# Substitutions in a minibinder against ribonuclease VapC

The target, ribonuclease VapC from Actinomycetes: MNFLFDTNVIAELTTRTKPDERVLAWFHSTPRPSRYVSVITIGEIEAGVAATPDSLRQARYAQALADVRHEYRSRIAVIGEPEAITYVAMHRRLKAAGTNIDPADALIAATALANDWTVATRNAKHFERTGASVVNPWDHAA

The starting binder, 74 residues long: MSKLSPLEKSIILKGFALFLPDEKEEIGDEIYSLASKEFAGKNGKLSKKERKRFAALLSELSDEYPDIVKEFLQ

Folding the sequences together gives this model.
């Protein structure tokens, strides 16, 4: 089983002084080769770095981004042709069902669908009607 | 920067909210949740109460994060 980590999972693991024990236990239960991040997540992390006004914290977060890029260097999921086609199909289904979705979440969900991956996220409700498989690491028994 | 697309706004605000320091983690989580609802749909997605809460949370951060708060409070 392969996982596409939503940004909130990566942020918990990289920016918190004391990460949630359930998230840590869940993360360590996953095989390293099964762990993917979206290019959308890389963009959200970059935005978080850029928004940080304190220079020491910004440098720490910039280093965290560099560490994420290094760790996931072969497992950063791009949005190519399969993901784009999947996005269109998913968006049509959601529109027909009268369901709204945040545009960044929609791209993450489409990436997971195109690859048959499970989205790991704190906000499982945001993905529930996309057709993507979802796990919430904050629900894990520590 | 009121010309940002909904996707750009979503990426920027969610990154901002998740990278607040530990002592502001709860504020960040609430901003993240409200932003996801705001950018998911058309006008009226946030209730009047939720929109006031969203503005209040951003205003609380305005001294430390003036540029980001200006962008999203308009």
């Amino acid at each position: 089983m392969n996982f596409l980590f939503d940004t909130n999972v990566i942020a918990e693991l990289t920016t918190r002084t004391k990460p949630d024990e359930r998230v840590l236990a869940w993360f360590h239960s996953t095989p390293r080769p099964s762990r993917y991040v979206s290019v959308i997540t890389i963009g959200e992390i970059e935005a978080g770095v850029a928004a940080t006004p304190d220079s020491l914290r910004q440098a720490r977060y910039a280093q965290a981004l560099a560490d994420v890029r290094h760790e996931y260097r072969s497992r950063i999921a791009v949005i190519g042709e399969p993901e784009a086609i999947t996005y269109v199909a998913m968006h049509r289904r959601l529109k027909a069902a009268g369901t709204n979705i945040d545009p960044a979440d929609a791209l993450i969900a489409a990436t997971a669908l195109a690859n048959d991956w499970t989205v790991a996220t704190r906000n499982a409700k945001h993905f529930e009607r996309t057709g993507a498989s979802v796990v919430n690491p904050w629900d894990h028994a520590a | 920067m009121s010309k940002l697309s909904p996707l750009e706004k979503s990426i920027i605000l969610k990154g901002f909210a998740l990278f607040l320091p530990d002592e502001k983690e709860e504020i960040g989580d609430e901003i993240y949740s409200l932003a996801s609802k705001e950018f998911a749909g058309k006008n009226g997605k946030l209730s009047k109460k939720e929109r006031k809460r969203f503005a209040a949370l951003l205003s609380e951060l305005s001294d430390e994060y003036p540029d980001i708060v200006k962008e999203f409070l308009q």

The site on the target includes an acidic cluster (E44, D102, D105), a largely nonpolar patch (T15, I45, G48, A51, Y61) and loops carrying R16 and R122. The binder meets it mainly with its first two helices and the loop between them. All structures and binding outcomes here are computed, not measured.

## 1. F19L/E25M

In the binder, F19 (helix 1) packs against target T15, I45, G48 and Y61. Binder E25 (helix 2) rests on target R16, near the like-charged E12. Is F19L/E25M a better binder than the starting design?

Prediction: No, it is about equal. L19 keeps target G48 and Y61 and trades T15 and I45 for V49, while M25 stays on R16. Losing the ring and relieving the repulsion may offset each other. The starting design remains the running best.

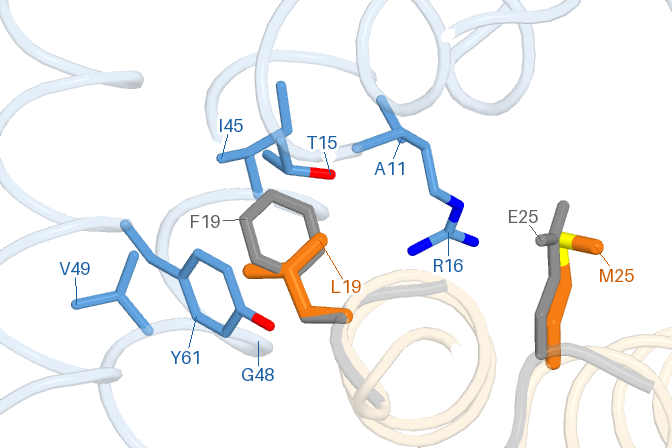
F19L/E25M near target T15, R16 and Y61, with old side chains gray, new ones orange and target residues blue. The close-ups each come from a single predicted structure, whose polar contacts are dashed; the description keeps to bonds found in a majority of the models.

## 2. G15A/D22N

Binder G15 (helix 1) grazes target E44 and G48. In the binder's loop, D22 forms a salt bridge with target R16 and hydrogen bonds with T17. Tighter or looser binding after G15A/D22N?

Prediction: Much looser, with no reliable bound structure. An added methyl may crowd the target helix, and asparagine lacks the charge to pair with R16. Either could be responsible.

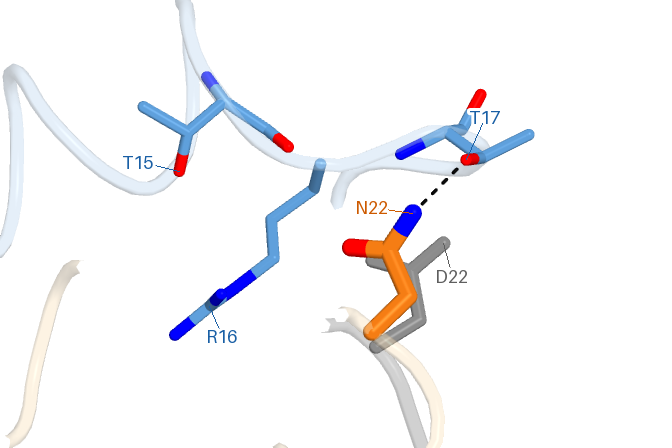
D22N beside target T15, R16 and T17.

## 3. D29S

Binder D29 (helix 2) forms a salt bridge with target R122. With D29S, would the complex be more or less stable?

Prediction: About equally stable. S29 hardly reaches target R122, so the bridge seems to contribute little. The running best is unchanged.

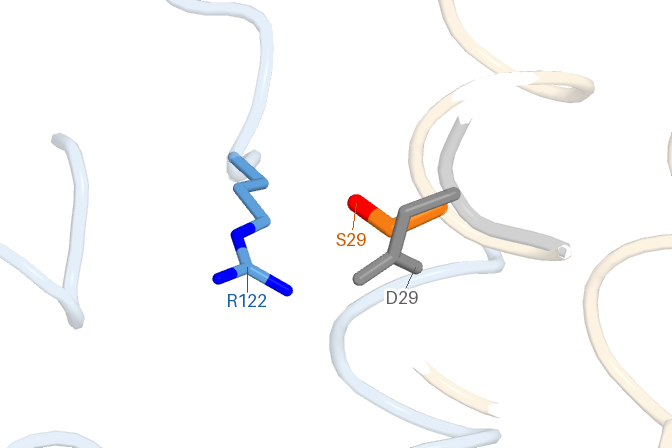
D29S beside target R122.

## 4. F19Y/S33N

Binder F19 sits on the target's nonpolar patch, while S33 (helix 2) has no lasting contact. Does F19Y/S33N lose affinity for the target?

Prediction: No, it gains affinity and becomes the running best. Y19 keeps the ring's packing, adds target A11 and hydrogen-bonds to T14. N33 brushes target N123 and H126. Either substitution could supply the gain.

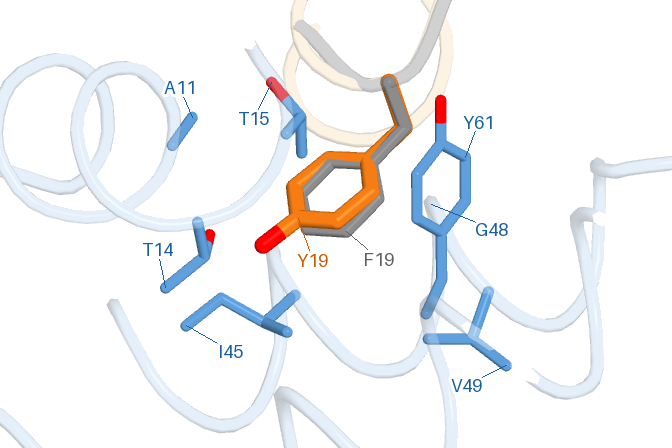
F19Y among target A11, T14, T15, I45 and Y61.

## 5. S10V/K14M

On binder helix 1, S10 hydrogen-bonds to target D102, and K14 forms salt bridges with E44, D102 and D105. Would I regret ordering S10V/K14M, binding-wise?

Prediction: Probably; binding gets far worse, and no convincing complex emerges. Stripping the positive charge from the target's acidic cluster is a plausible cause, though valine's part cannot be separated.

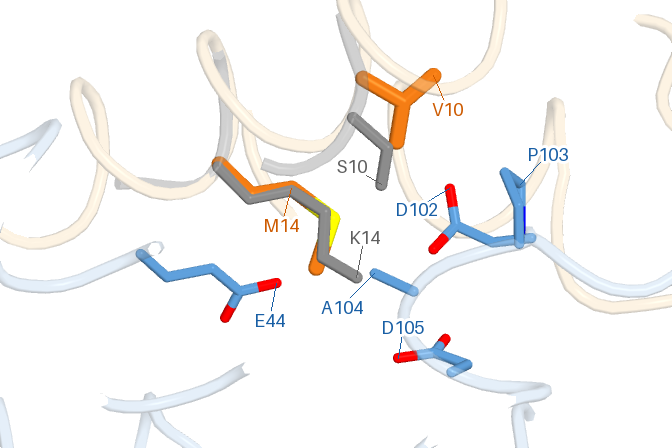
S10V/K14M laid onto the earlier design's pose, near target E44, D102 and D105.

## 6. A40K/K45Q

Binder A40 (helix 2) packs against target N100 and I101, and the binder's loop residue K45 against N100. Would binding suffer with A40K/K45Q?

Prediction: Yes, it would. K40 keeps both contacts and binder Y32 gains a hydrogen bond to target N8, but Q45 nearly loses N100. That lost packing, or lysine's bulk at 40, may explain the decline.

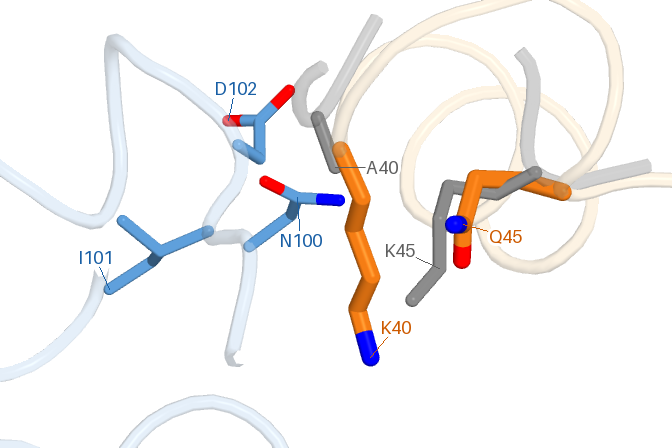
A40K/K45Q beside target N100, I101 and D102.

## 7. S10I

Binder S10 hydrogen-bonds to target D102. The claim is that S10I binds better than the running best. Agree or disagree?

Prediction: Agree, and it is carried forward. I10 packs on target D102 and P103. Binder Y32 and S36 gain hydrogen bonds to target N8 and D102 respectively, while binder K14 loses its bridge to target E44. Nonpolar packing seems worth more here than serine's bond, especially with another residue partnering the aspartate.

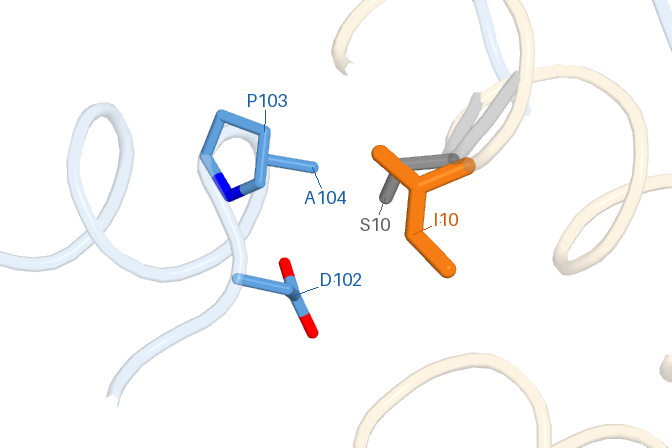
S10I against target D102, P103 and A104.

## 8. S36D/A40V

On binder helix 2, S36 hydrogen-bonds to target D102, while A40 packs on N100 and I101 and shares a backbone hydrogen bond with I101. Tighter or looser after S36D/A40V?

Prediction: Far looser. D36 bonds to target H126 but brings negative charge close to D102 and D105. V40 leaves its loop contacts for target H126, and binder D29 loses target R122. Repulsion and valine's branching may both displace the helix.

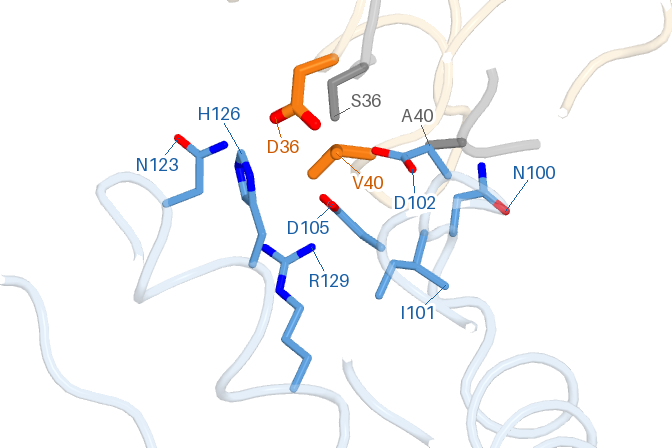
S36D/A40V near target I101, D102, D105 and H126.

## 9. K14S/S36R

Binder K14 packs on target E44 and bridges D102 and D105, and binder S36 bonds to target D102. Would K14S/S36R make the complex more or less stable?

Prediction: Much less stable. S14 keeps only the packing on target E44, while R36 forms salt bridges with all three acids. Supplying the charge from helix 2 apparently cannot replace the lysine, or arginine carries a cost of its own.

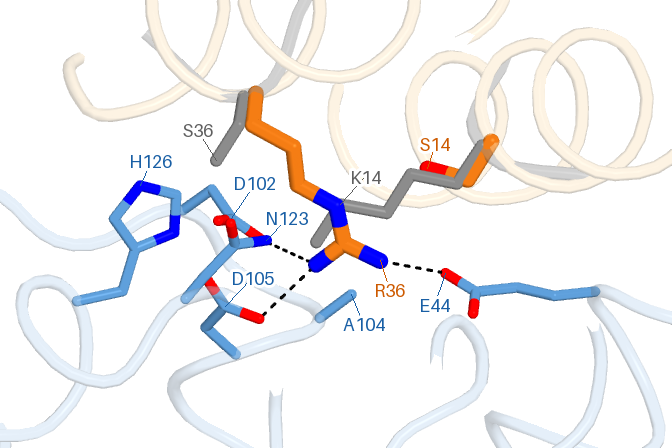
K14S/S36R at target E44, D102 and D105.

## 10. L18F/P21V

Binder L18 (helix 1) packs against target T7, N8 and A11, and the binder's loop residue P21 against R57. Does L18F/P21V lose affinity?

Prediction: Yes, a great deal. F18 loses target A11, and V21 scarcely meets R57. Binder K14 trades target D102 for D6 and E44, while binder F16 and Y19 lose target A51 and G48. A bulkier ring or a more flexible loop may shift helix 1.

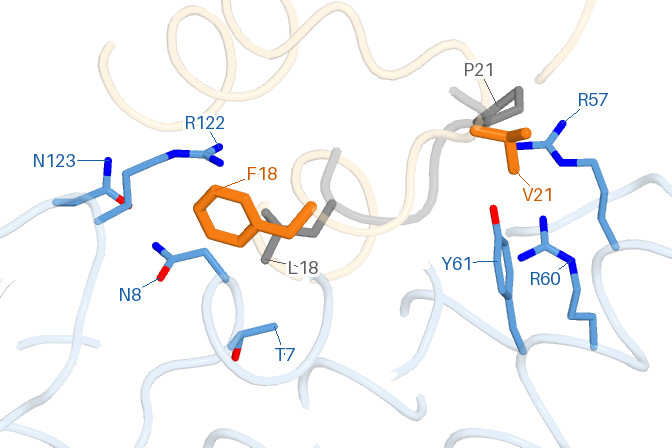
L18F/P21V near target T7, N8 and R57.

## 11. F16R/L20F

Binder F16 (helix 1) packs on target A51, and the backbone of binder L20, in the loop, bonds to target R16. Is F16R/L20F an order I'd regret?

Prediction: Probably; binding is far worse, with no dependable placement on the target. Arginine is a poor match for a nonpolar contact, and the ring at 20 may disturb the loop.

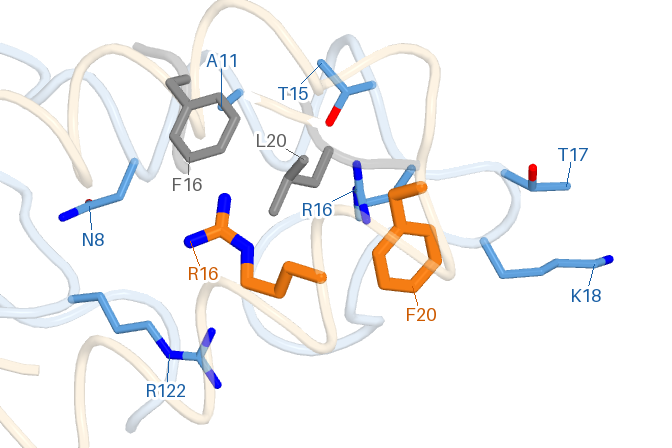
F16R/L20F laid onto the earlier design's pose, near target T15, R16 and T17.

## 12. F39N/Y65F

Binder F39 (helix 2) skims target I101, D102 and P103. Binder Y65, in a later loop, packs on target P53 and hydrogen-bonds to R57. Would binding suffer with F39N/Y65F?

Prediction: Yes, severely, and the bound arrangement becomes uncertain. F65 lacks the hydroxyl to bond with target R57, and replacing F39 with a small polar residue might weaken the binder's own fold.

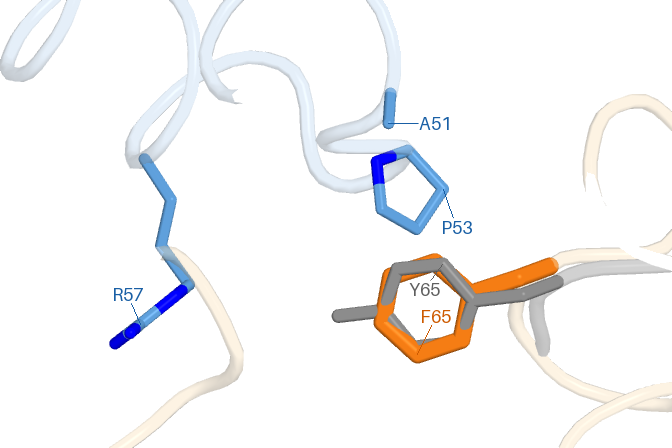
Y65F beside target A51, P53 and R57.

## 13. L4K/D29I

Binder L4, near the N-terminus, has no persistent target contact, and D29 bridges to target R122. The claim is that L4K/D29I beats the running best. Agree or disagree?

Prediction: Agree, it binds better and is kept. K4 stays clear of the target, I29 only brushes target R122, and binder A40 loses its backbone bond to target I101. The contacts do not explain the gain.

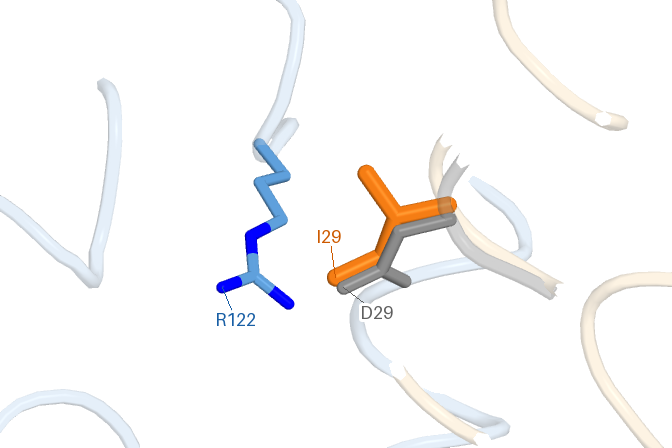
D29I beside target R122.

## 14. E64I

Binder E64 (helix 3) packs on target P53 and forms a salt bridge with R57. Tighter or looser after E64I?

Prediction: Neither, really. I64 gives up the bridge and makes only glancing contact with target P53, suggesting that this position carries little of the interface. E64 stays.

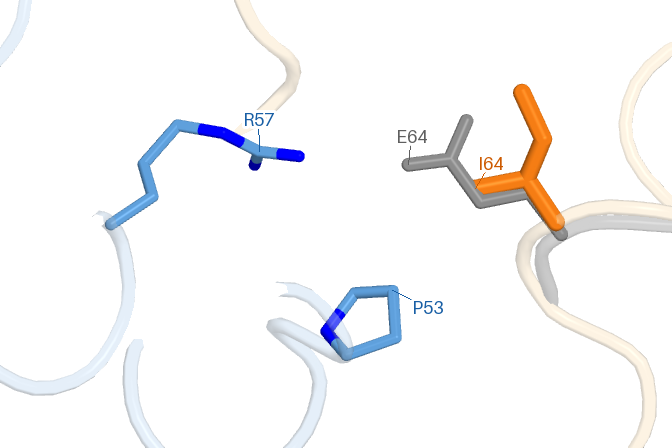
E64I beside target P53 and R57.

## 15. I11R/A40Y

Binder I11 (helix 1) packs on target E44, and binder A40 on target N100 and I101. Would the complex be more or less stable with I11R/A40Y?

Prediction: Far less stable. R11 only grazes target E44 and A47, forming no salt bridge, and Y40 moves onto D102. Binder I10 loses its packing, and binder N43 its backbone bond to target N100. The larger side chains may pry the surfaces apart.

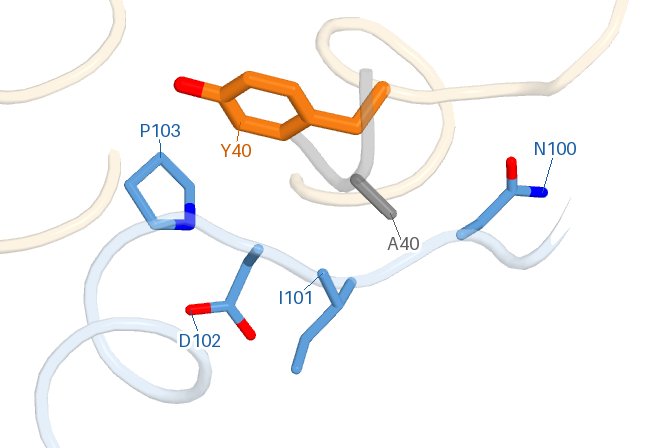
A40Y near target N100, I101, D102 and P103.

## 16. F16Y/L20K

Binder F16 lies on target A51, and binder L20 bonds through its backbone to target R16. Does F16Y/L20K lose affinity?

Prediction: Yes, heavily, leaving no trustworthy model of the complex. The hydroxyl may be unwelcome at a nonpolar contact, or lysine may repel target R16. As in variant 11, both positions change together, so neither can be singled out.

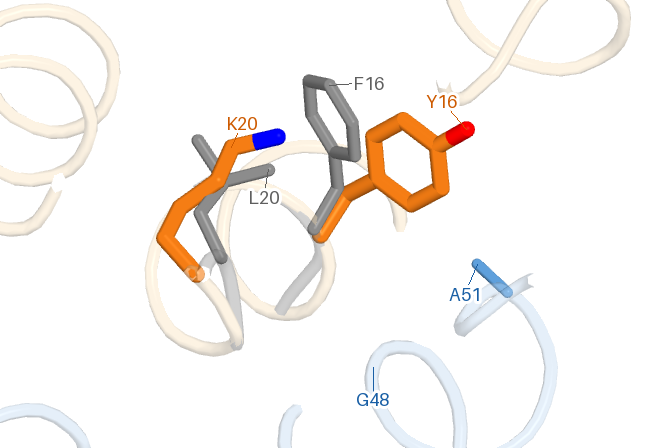
F16Y/L20K with target G48 and A51.

## 17. D22E

Binder D22 bridges to target R16 and hydrogen-bonds to T17. Would I regret ordering D22E?

Prediction: Not really; binding is about unchanged. E22 keeps the bonds to target T17 and packs on R16, whose salt bridge passes to binder E25. Binder L20 and Y32 lose their hydrogen bonds, but the rearrangement seems to balance out. D22 stays.

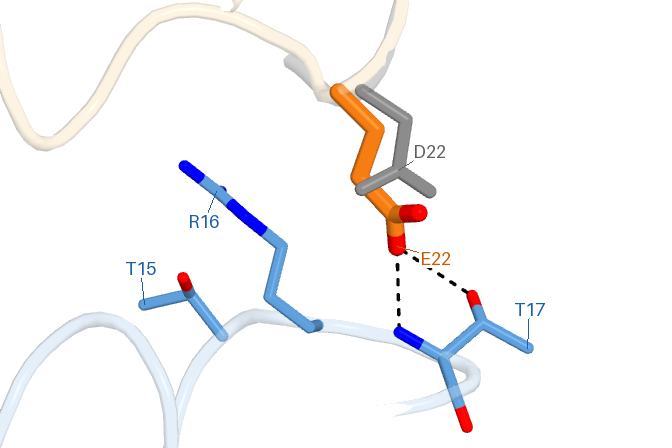
D22E beside target T15, R16 and T17.

## 18. I12V/P21L

Binder I12 (helix 1) lightly touches target A47, and binder P21 packs on target R57. Would binding suffer with I12V/P21L?

Prediction: Yes, greatly. V12 still brushes target A47, but L21 nearly loses R57. Binder D22 gains a bridge to target R60, while binder L18, L20 and E64 each lose a contact. As in variant 10, removing proline may reshape the loop, though neither variant isolates it.

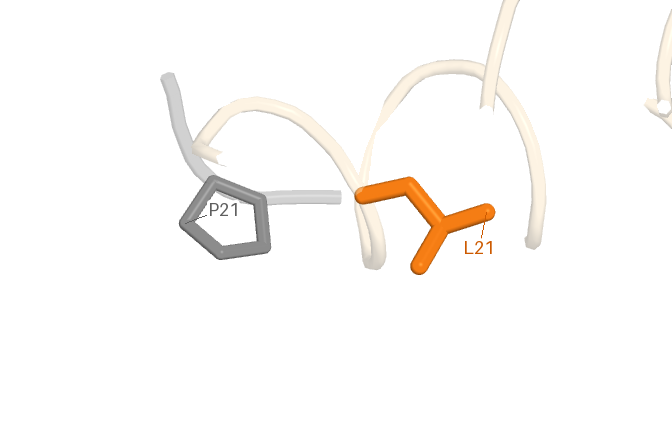
P21L with the old binder laid onto the new pose and no target residue close enough to draw.

## 19. Y19F

Binder Y19 packs against target T15, I45, G48 and Y61. Does Y19F bind better than the running best?

Prediction: No, it is about equal, and Y19 stays. F19 makes the same contacts, so the hydroxyl looks dispensable in this design. Variant 4's gain may have come from S33N, or from a hydrogen bond to target T14 that has since lapsed.

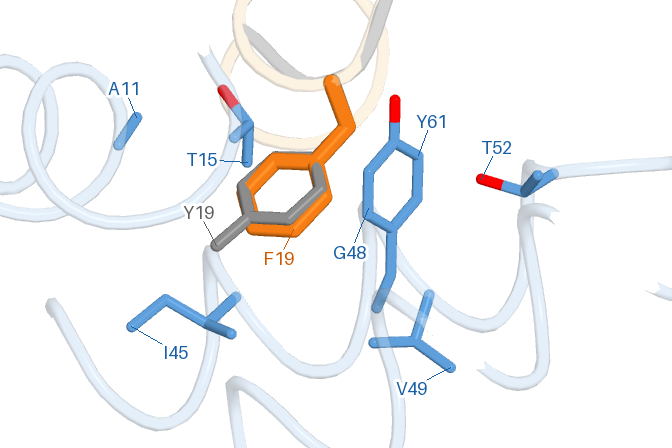
Y19F among target T15, I45, G48 and Y61.

## The resulting design

The best design carries L4K/S10I/F19Y/D29I/S33N. It is predicted to bind far better than the start, with a confidently modelled interface.

Its sequence: MSKKSPLEKIIILKGFALYLPDEKEEIGIEIYNLASKEFAGKNGKLSKKERKRFAALLSELSDEYPDIVKEFLQ

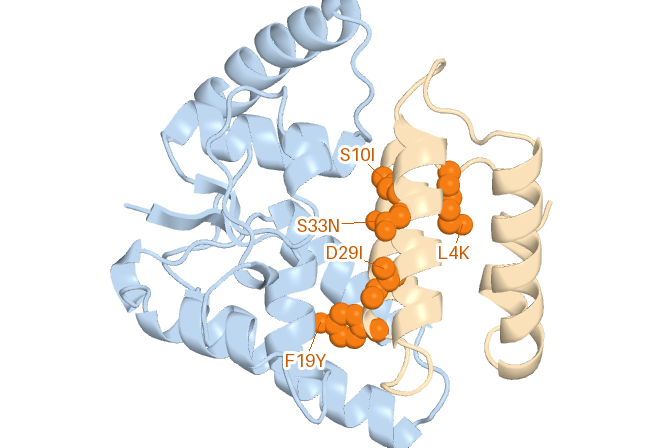
The whole final complex, with the target pale blue, the binder pale orange and side chains that differ from the start as orange spheres.

## What this target wants

The predictions favor a helix 1 that combines nonpolar packing with a well-placed positive charge. Binder K14 meets target D102 and D105, and both variants lacking it fare far worse. Isoleucine at binder position 10, against target D102 and P103, is the only substitution shown to help on its own. Binder L7, I11, F16 and L18 supply further packing, and position 19 accepts either phenylalanine or tyrosine on the target's nonpolar patch.

Beyond that helix, the predictions favor proline at binder position 21 against target R57, an acid at 22 beside target R16 and T17, and small residues at 36 and 40 facing the target's N100–D102 loop. The salt bridges from binder positions 29 and 64 appear optional.

The changes to avoid are removing K14 or P21, adding negative charge beside the target's acidic cluster, enlarging binder position 40, and replacing F16 and L20 together. These cautions all rest on paired substitutions, so the share of each residue remains an inference.